A minibinder for a halobacterial L-rhamnose mutarotase

The starting design is a 65-residue minibinder with no reliably modelled position on its target, L-rhamnose mutarotase from Halobacteria. Every structure and every effect on binding described here is a prediction made by computer, not a measurement.

Target sequence: MVTEDTDHDRIAMIQHLDPDRVDDYLEAHENVPEAVSEQMRASGVETFELFVEDDLSIGYLEVADFERFTEEYSDNPECEAWEREVGEYKRSGVETDDAEIPTMDHVWSLKDATE

Starting binder: SPRMLRAVIELRDKDGEVVASIRVESDDPEEFEELIKRRYGYAKFLAMQYGPYTVDSITVRLEEN

Backbone model:
């Protein structure tokens, strides 16, 4: 039996890149540190896909508990160092009143379309 | 409610201005402490997702009454 993943959070995160640094962002992701991917797996991330078009980066993830993941990831100094590196390639921040990660609404899932 | 515990996690830029905030509320002290911990981790993650130098510090402010 395949693992049934009915409680995973499905998150699509939106990042805006510095238009002059998109190639640097892409190049950095050719060699993501193993410590970062190990932390993601340890924190229950099952899927993490990154898509880029022009200066828009979209990260899609499936994770058992998104808040737990964010806590554990942000406490890992190797992940902090990695995020600081790739953060140099992002456009300067956009203020938000709600302190929410810029995400997209999840509107439909083939996995959920079984009945 | 006079028994509701409240805190605000504030993300600030280098000039000390709040650029984002997260509110935490609970009437159970153990739950409140756990929520602050989880939401603080979320705030650190959020700070990582913004571009360079957007968030300089993260503070937790307990609210009275």
């Amino acid at each position: 039996m395949v693992t049934e993943d009915t409680d995973h959070d499905r998150i699509a995160m939106i990042q805006h890149l510095d238009p002059d640094r998109v190639d640097d962002y892409l190049e950095a992701h050719e060699n993501v540190p193993e410590a970062v991917s190990e932390q993601m797996r340890a924190s229950g991330v099952e899927t993490f896909e990154l898509f880029v078009e022009d200066d828009l980066s979209i990260g899609y993830l499936e994770v058992a508990d998104f808040e737990r993941f964010t806590e554990e990831y942000s406490d890992n100094p190797e992940c902090e160092a990695w995020e600081r590196e790739v953060g140099e390639y992002k456009r300067s921040g956009v203020e938000t009143d709600d302190a929410e990660i810029p995400t997209m609404d999840h509107v439909w899932s083939l996995k959920d379309a079984t009945e | 409610s006079p028994r509701m515990l409240r805190a605000v996690i504030e993300l600030r830029d280098k000039d000390g201005e709040v650029v984002a905030s997260i509110r935490v509320e609970s009437d159970d002290p153990e739950e409140f402490e756990e929520l602050i911990k989880r939401r603080y981790g979320y705030a650190k993650f959020l700070a990582m997702q913004y571009g360079p130098y957007t968030v300089d510090s993260i503070t937790v402010r307990l609210e009275e009454n």

Each trial makes one or more swaps in the reference, the best design so far, and is compared with it. Swapped positions always belong to the binder.

Trial 1. The swap is I to L at position 22, in the binder's second strand, where no contacts can yet be assigned. The variant scores level with the reference and is set aside. Its placement remains uncertain, so this exchange of similar hydrocarbon side chains reveals little.

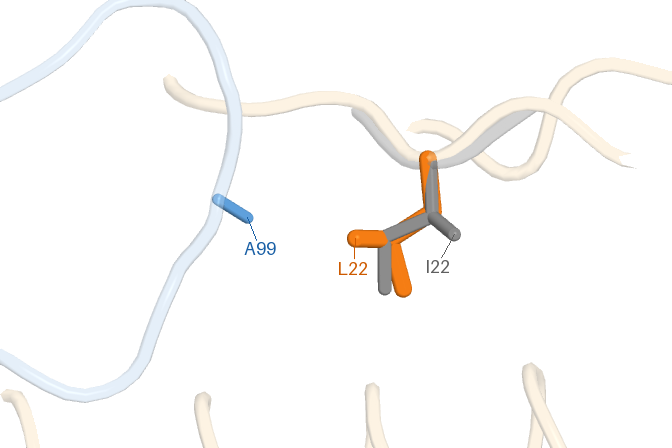
I to L at position 22 is shown with target A99, with the old side chain in gray, the new one in orange and target residues in blue. These views use one predicted model apiece and draw its polar contacts as dashes; a bond that most other predictions lack is treated as absent in the text.

Trial 2. Y to Q at position 53 alters a loop following the binder's first helix, again with no known partners. The design ranks better and becomes the reference. It now settles into a defined pose, with Q53 against target S92. A slim, flexible amide may suit this polar target loop better than a bulky ring.

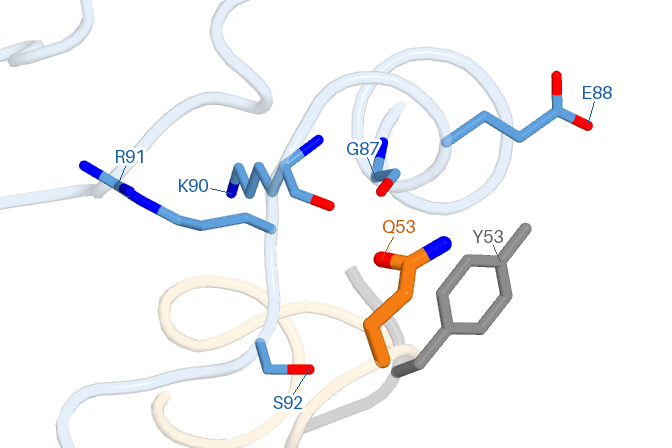
Y to Q at position 53 is shown with target G87, E88, K90, R91 and S92, the old binder superimposed on the new pose.

Trial 3. F to P at position 45 replaces a ring in the first helix that rests on target M13, F66, F69, T70 and Y73. The variant scores far below the reference and is dropped. It has no dependable pose. Proline probably both vacates this largely hydrophobic patch and distorts the helix, since it cannot donate a backbone hydrogen bond.

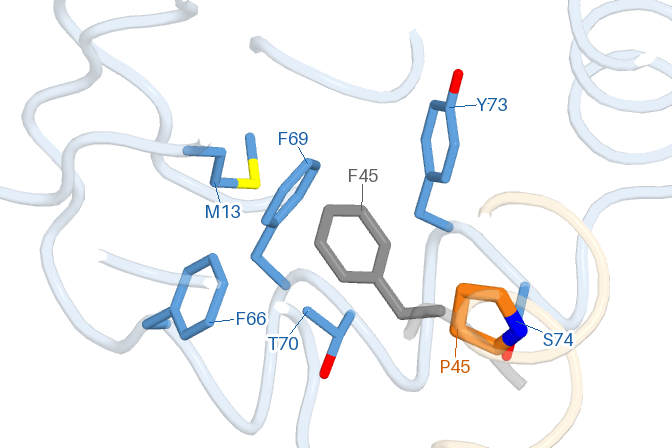
F to P at position 45 is shown with target M13, F66, F69, T70, Y73 and S74.

Trial 4. V to I at position 19 changes a second-strand residue with no lasting target contact, while Y to D at position 42 removes a helix ring lying against target F66 and T70. The pair is predicted to bind more weakly and is discarded. The pose becomes uncertain. A short, charged aspartate seems poorly suited to a hydrophobic spot on an acidic target, though neither swap is tested alone.

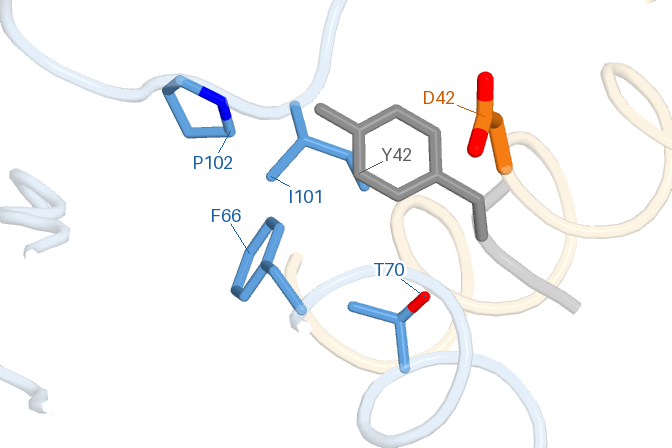
Y to D at position 42 is shown with target F66, T70, I101 and P102.

Trial 5. The swaps are Q to S at position 49 and P to Y at position 52. Q49, in the helix, touches target M13 and hydrogen-bonds to Q15 and, through its own backbone, to K90; P52, in the loop, sits against target G87. The variant ranks worse and is not kept. It cannot be placed reliably. Serine may be too short to reach Q15, or tyrosine too large for the close approach to G87.

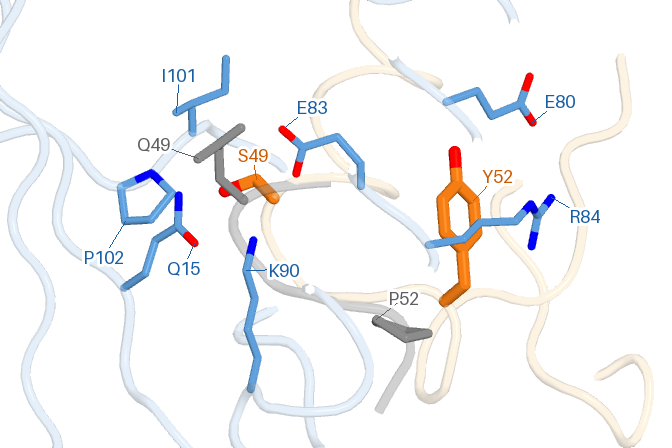
Q to S at position 49 and P to Y at position 52 are shown with target Q15, E80, E83, R84, K90, I101 and P102.

Trial 6. A to V at position 20 enlarges a second-strand residue that grazes target A99, and Q to R at position 53 changes the residue beside target S92. Predicted binding is essentially unchanged, and the reference stays. V20 meets A99 more fully, and R53 keeps S92 while adding a salt bridge to target D18. An exposed ion pair may gain little over the same charges in water.

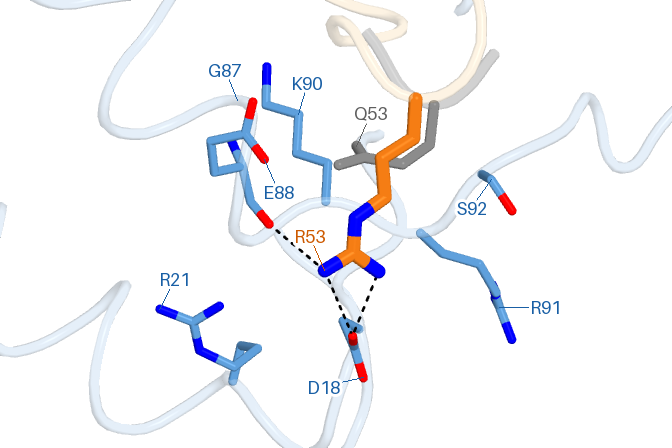
Q to R at position 53 is shown with target D18, R21, G87, E88, K90, R91 and S92.

Trial 7. R to K at position 38 exchanges a helix residue that forms a salt bridge with target E67. The swap is predicted to boost binding and is carried forward. Lysine keeps the bridge and also lies against E67. Elsewhere, binder A20 and L46 settle onto target A99 and binder Y42 hydrogen-bonds to the I101 backbone, while contacts with target D75, F66 and K90 lapse. The gain may reflect a shift of the whole binder toward the target loop holding A99.

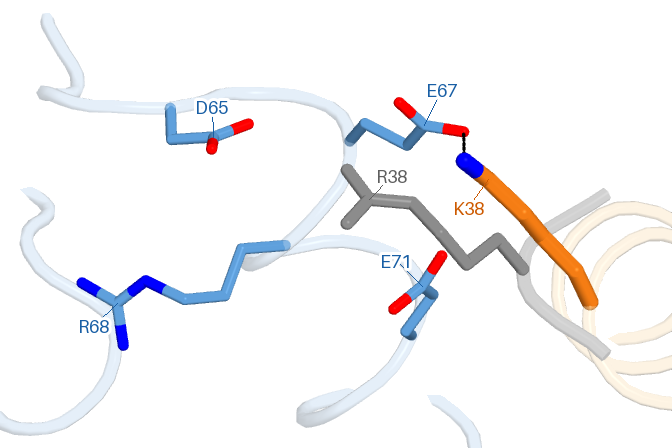
R to K at position 38 is shown with target D65, E67, R68 and E71.

Trial 8. Three swaps come together: S to L at position 21, K to Y at position 38 and Y to R at position 50. Strand residue S21 brushes target A99, and K38 pairs with target E67. Y50, in the helix, covers target V94, T96 and P102 and hydrogen-bonds to the E100 backbone. The design ranks far worse and is abandoned. No clear pose survives. Losing the salt bridge or the ring could each contribute, and the effect of L21 cannot be separated.

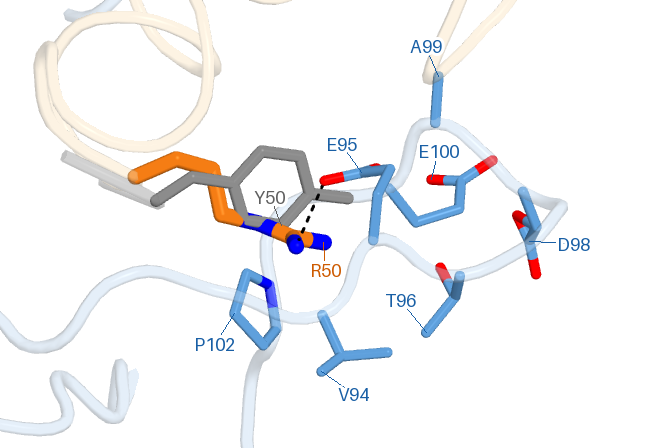
Y to R at position 50 is shown with target V94, E95, T96, D98, A99, E100 and P102.

Trial 9. Y to R at position 50 is now paired with T to I at position 54. Y50 has the same partners, while loop residue T54 touches target V94 and hydrogen-bonds to the backbone of R91, G93 and V94. This variant falls far below the reference and is dropped. Its placement is again unresolved. Arginine at 50 is common to both steep declines, suggesting that a flexible charge cannot replace the flat ring, although it is never tested alone.

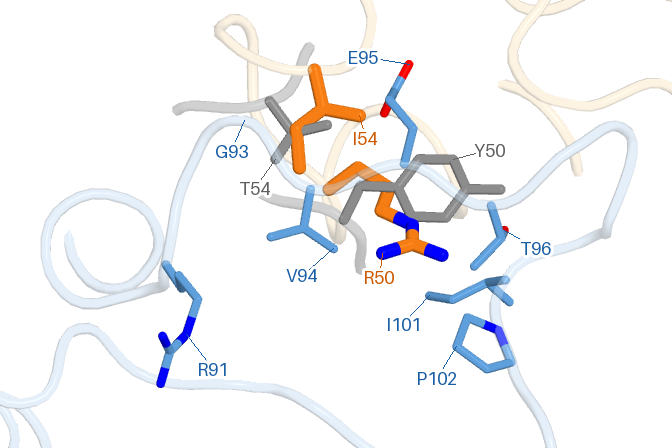
Y to R at position 50 and T to I at position 54 are shown with target R91, G93, V94, E95, T96, I101 and P102.

Trial 10. L to S at position 46 shrinks a helix residue touching target A99, E100 and I101, and V to I at position 55 extends a loop residue with no persistent partner. The design is predicted to bind more tightly, and both swaps enter the reference. S46 hydrogen-bonds to the backbone of A99 and E100 and still touches I101, while I55 reaches target T96. Binder L11, Y42 and F45 gain contacts with target A99, E100 and F66, respectively. A small hydroxyl may let the target loop draw close while satisfying its backbone, but I55 could share the credit.

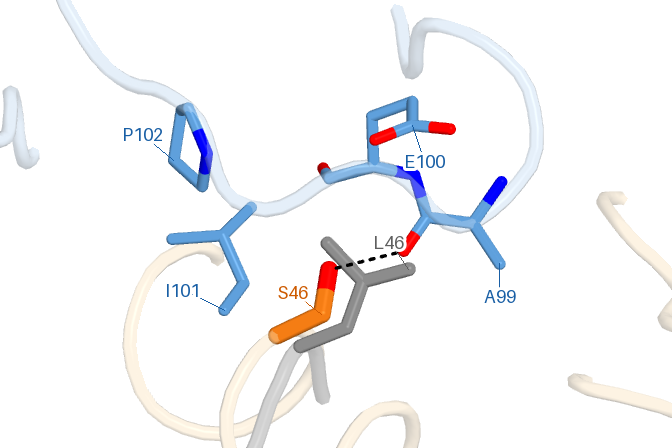
L to S at position 46 is shown with target A99, E100, I101 and P102.

Trial 11. F to M at position 45 replaces the ring now touching target M13, F66, F69, T70, Y73 and I101. The variant ranks about the same, so phenylalanine stays. Methionine keeps F69, T70, Y73 and I101 but misses M13 and F66, and binder Y50 loses its hydrogen bond to the E100 backbone. The patch appears to need hydrophobic bulk more than an aromatic ring.

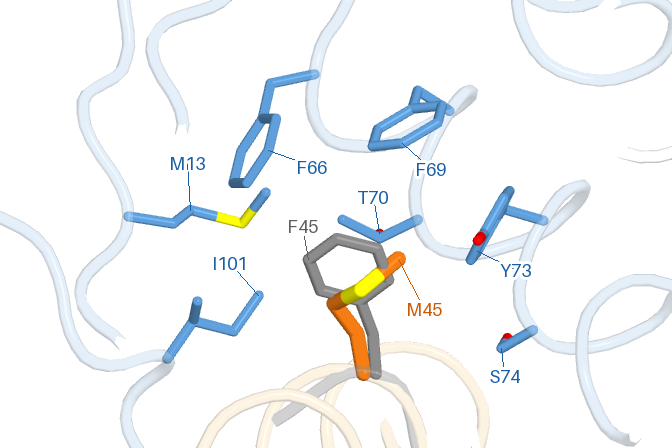
F to M at position 45 is shown with target M13, F66, F69, T70, Y73, S74 and I101.

Trial 12. The swaps are F to S at position 45, Y to H at position 50 and Q to M at position 53. F45 fills the hydrophobic patch, and Y50 covers target V94, T96 and P102 while bonding to the backbone of D97 and E100. Q53 touches target R91 and S92 and hydrogen-bonds to E88. Together the swaps are predicted to diminish binding, and none is kept. S45 hydrogen-bonds to target S74 and the T70 backbone, H50 loses V94 and D97, and M53 touches E88 and S92 without a hydrogen bond. The new polar bonds probably fail to repay the lost hydrophobic cover.

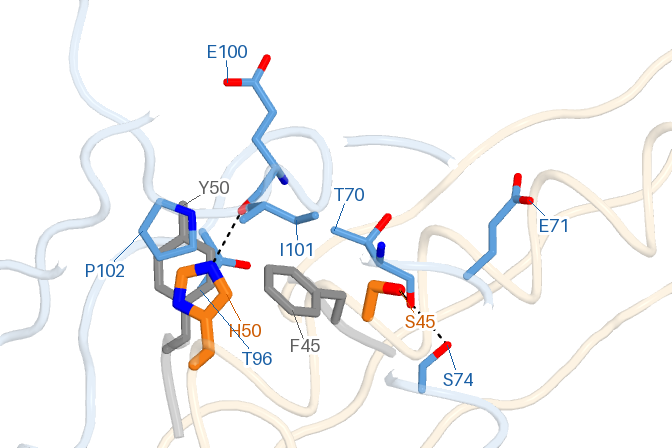
Y to H at position 50 and F to S at position 45 are shown with target T70, E71, S74, T96, E100, I101 and P102.

Trial 13. A to I at position 20 and S to M at position 46 enlarge two small residues. A20 touches target D98 and A99, while S46 touches I101 and bonds to the backbone of A99 and E100. The variant scores below the reference and is set aside. I20 meets target V94 and A99, and M46 touches the same partners as serine without its hydrogen bonds. Losing those bonds, or crowding the target loop from either position, could explain the decline.

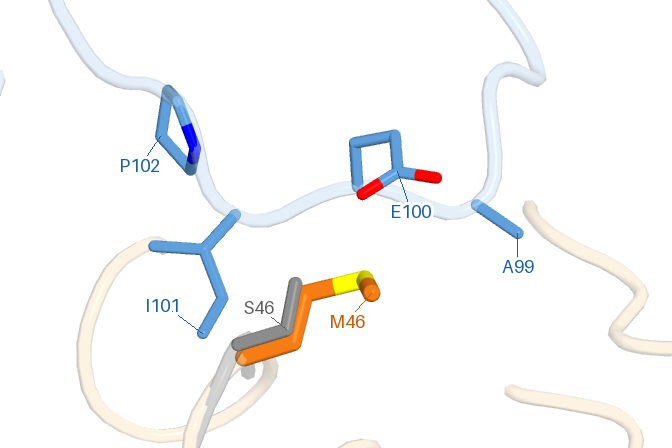
S to M at position 46 is shown with target A99, E100, I101 and P102.

Trial 14. E to R at position 34 reverses a charge in the helix that has no regular target partner. T to V at position 54 removes a hydroxyl from a residue that touches target V94 and bonds to the backbone of R91 and V94. The design ranks better and becomes the reference. V54 keeps only the contact with V94, R34 finds no partner, and binder Y50 loses its bond to the E100 backbone. The contacts do not explain the gain, though added positive charge may help at a distance against this acidic target.

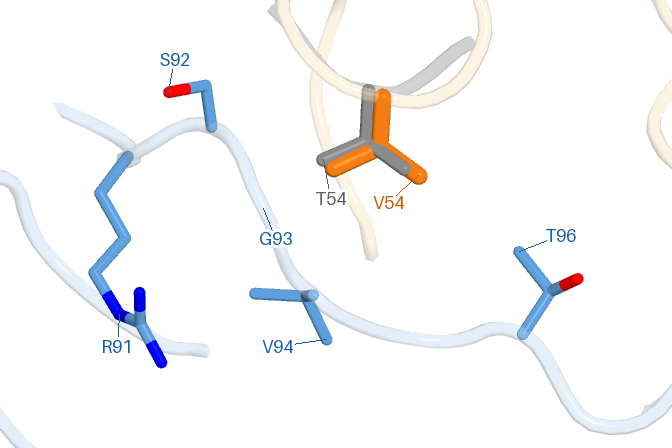
T to V at position 54 is shown with target R91, S92, G93, V94 and T96.

Trial 15. F to Y at position 45 adds a hydroxyl to the ring in the hydrophobic patch around target F69 and Y73. The variant scores on a par with the reference, which stands. Tyrosine keeps all the same partners, and binder Y50 regains its bond to the E100 backbone. The patch seems to tolerate the hydroxyl without rewarding it.

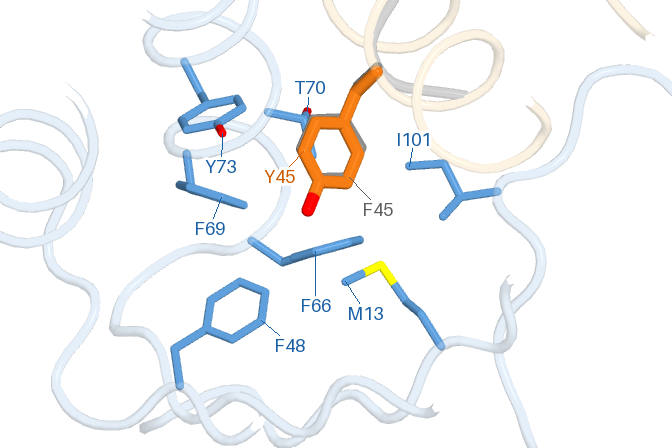
F to Y at position 45 is shown with target M13, F48, F66, F69, T70, Y73 and I101.

Trial 16. The swaps are K to R at position 38, F to M at position 45 and I to V at position 58. K38 pairs with target E67 and touches E71, F45 occupies its usual patch, and I58, in the third strand, has no sustained target contact. The combination is predicted to bind more tightly and is adopted. R38 only skims E67 and E71, M45 keeps every partner but F66, and V58 stays clear of the target. Hydrogen bonds to target S74 and K90 are lost. These contacts leave the gain unexplained: methionine alone made no difference earlier, and lysine had outranked arginine, so context or an internal effect of V58 may matter.

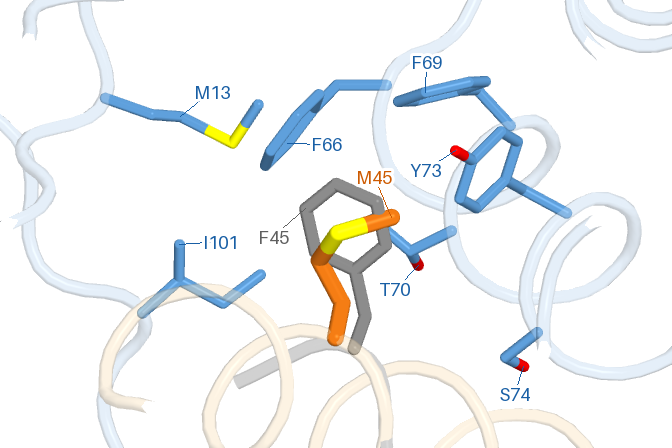
F to M at position 45 is shown with target M13, F66, F69, T70, Y73, S74 and I101.

Trial 17. I to L at position 22 comes with M to F at position 45 and S to L at position 46. I22 touches target A99, M45 fills the hydrophobic patch, and S46 bonds to the backbone of A99 and E100. The variant ranks worse and is not retained. L22 still meets A99, F45 recovers target F66, and L46 touches A99, E100 and I101 without hydrogen bonds. Binder L11, A20 and Y42 lose interactions with that target loop, though new hydrogen bonds reach target T96 and S74. Since leucine at 22 and the exchange at 45 were each neutral earlier, losing serine is the likeliest cause.

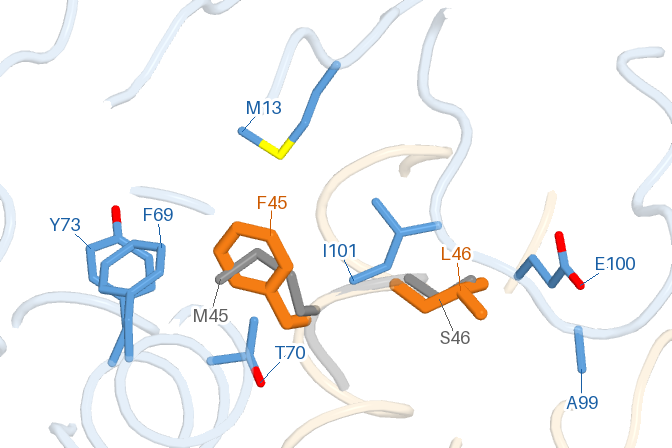
M to F at position 45 and S to L at position 46 are shown with target M13, F69, T70, Y73, A99, E100 and I101.

The best design overall comes from trial 16. It scores far above the start and has a confidently predicted interface. It differs from the start by R34, M45, S46, Q53, V54, I55 and V58.

Final binder: SPRMLRAVIELRDKDGEVVASIRVESDDPEEFERLIKRRYGYAKMSAMQYGPQVIDSVTVRLEEN

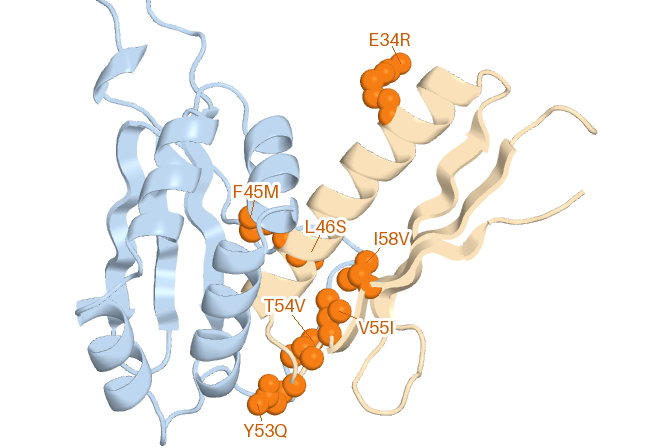
The whole final complex is shown with the target in pale blue, the binder in pale orange and the side chains that differ from the start as orange spheres.

The predictions favor a binder whose first helix spans the target's hydrophobic patch and its loop from K90 to P102. Binder position 45 wants a large, mostly nonpolar side chain against target M13, F69, T70, Y73 and I101, with methionine, phenylalanine and tyrosine all serving. Position 46 appears to prefer a small hydrogen-bonding serine for the backbone of A99 and E100. Tyrosines at 42 and 50 cover the same loop, Q49 reaches target Q15, and M48 lies against target Y73, S74, E80 and E83.

Around this core, the favored design places compact P52 at target G87, glutamine at 53 by S92, and aliphatic residues at 54 and 55 against V94 and T96. Binder L11, A20 and I22 gather around target A99, while binder K37 and K44 pair with target E71 and E80.

The clearest thing to avoid is proline at 45. Combined swaps also argue, less directly, against serine at 45, aspartate at 42, bulky residues at 46, arginine or histidine at 50, and shortening Q49 while enlarging P52. An extra salt bridge or hydrogen bond does not by itself ensure tighter predicted binding.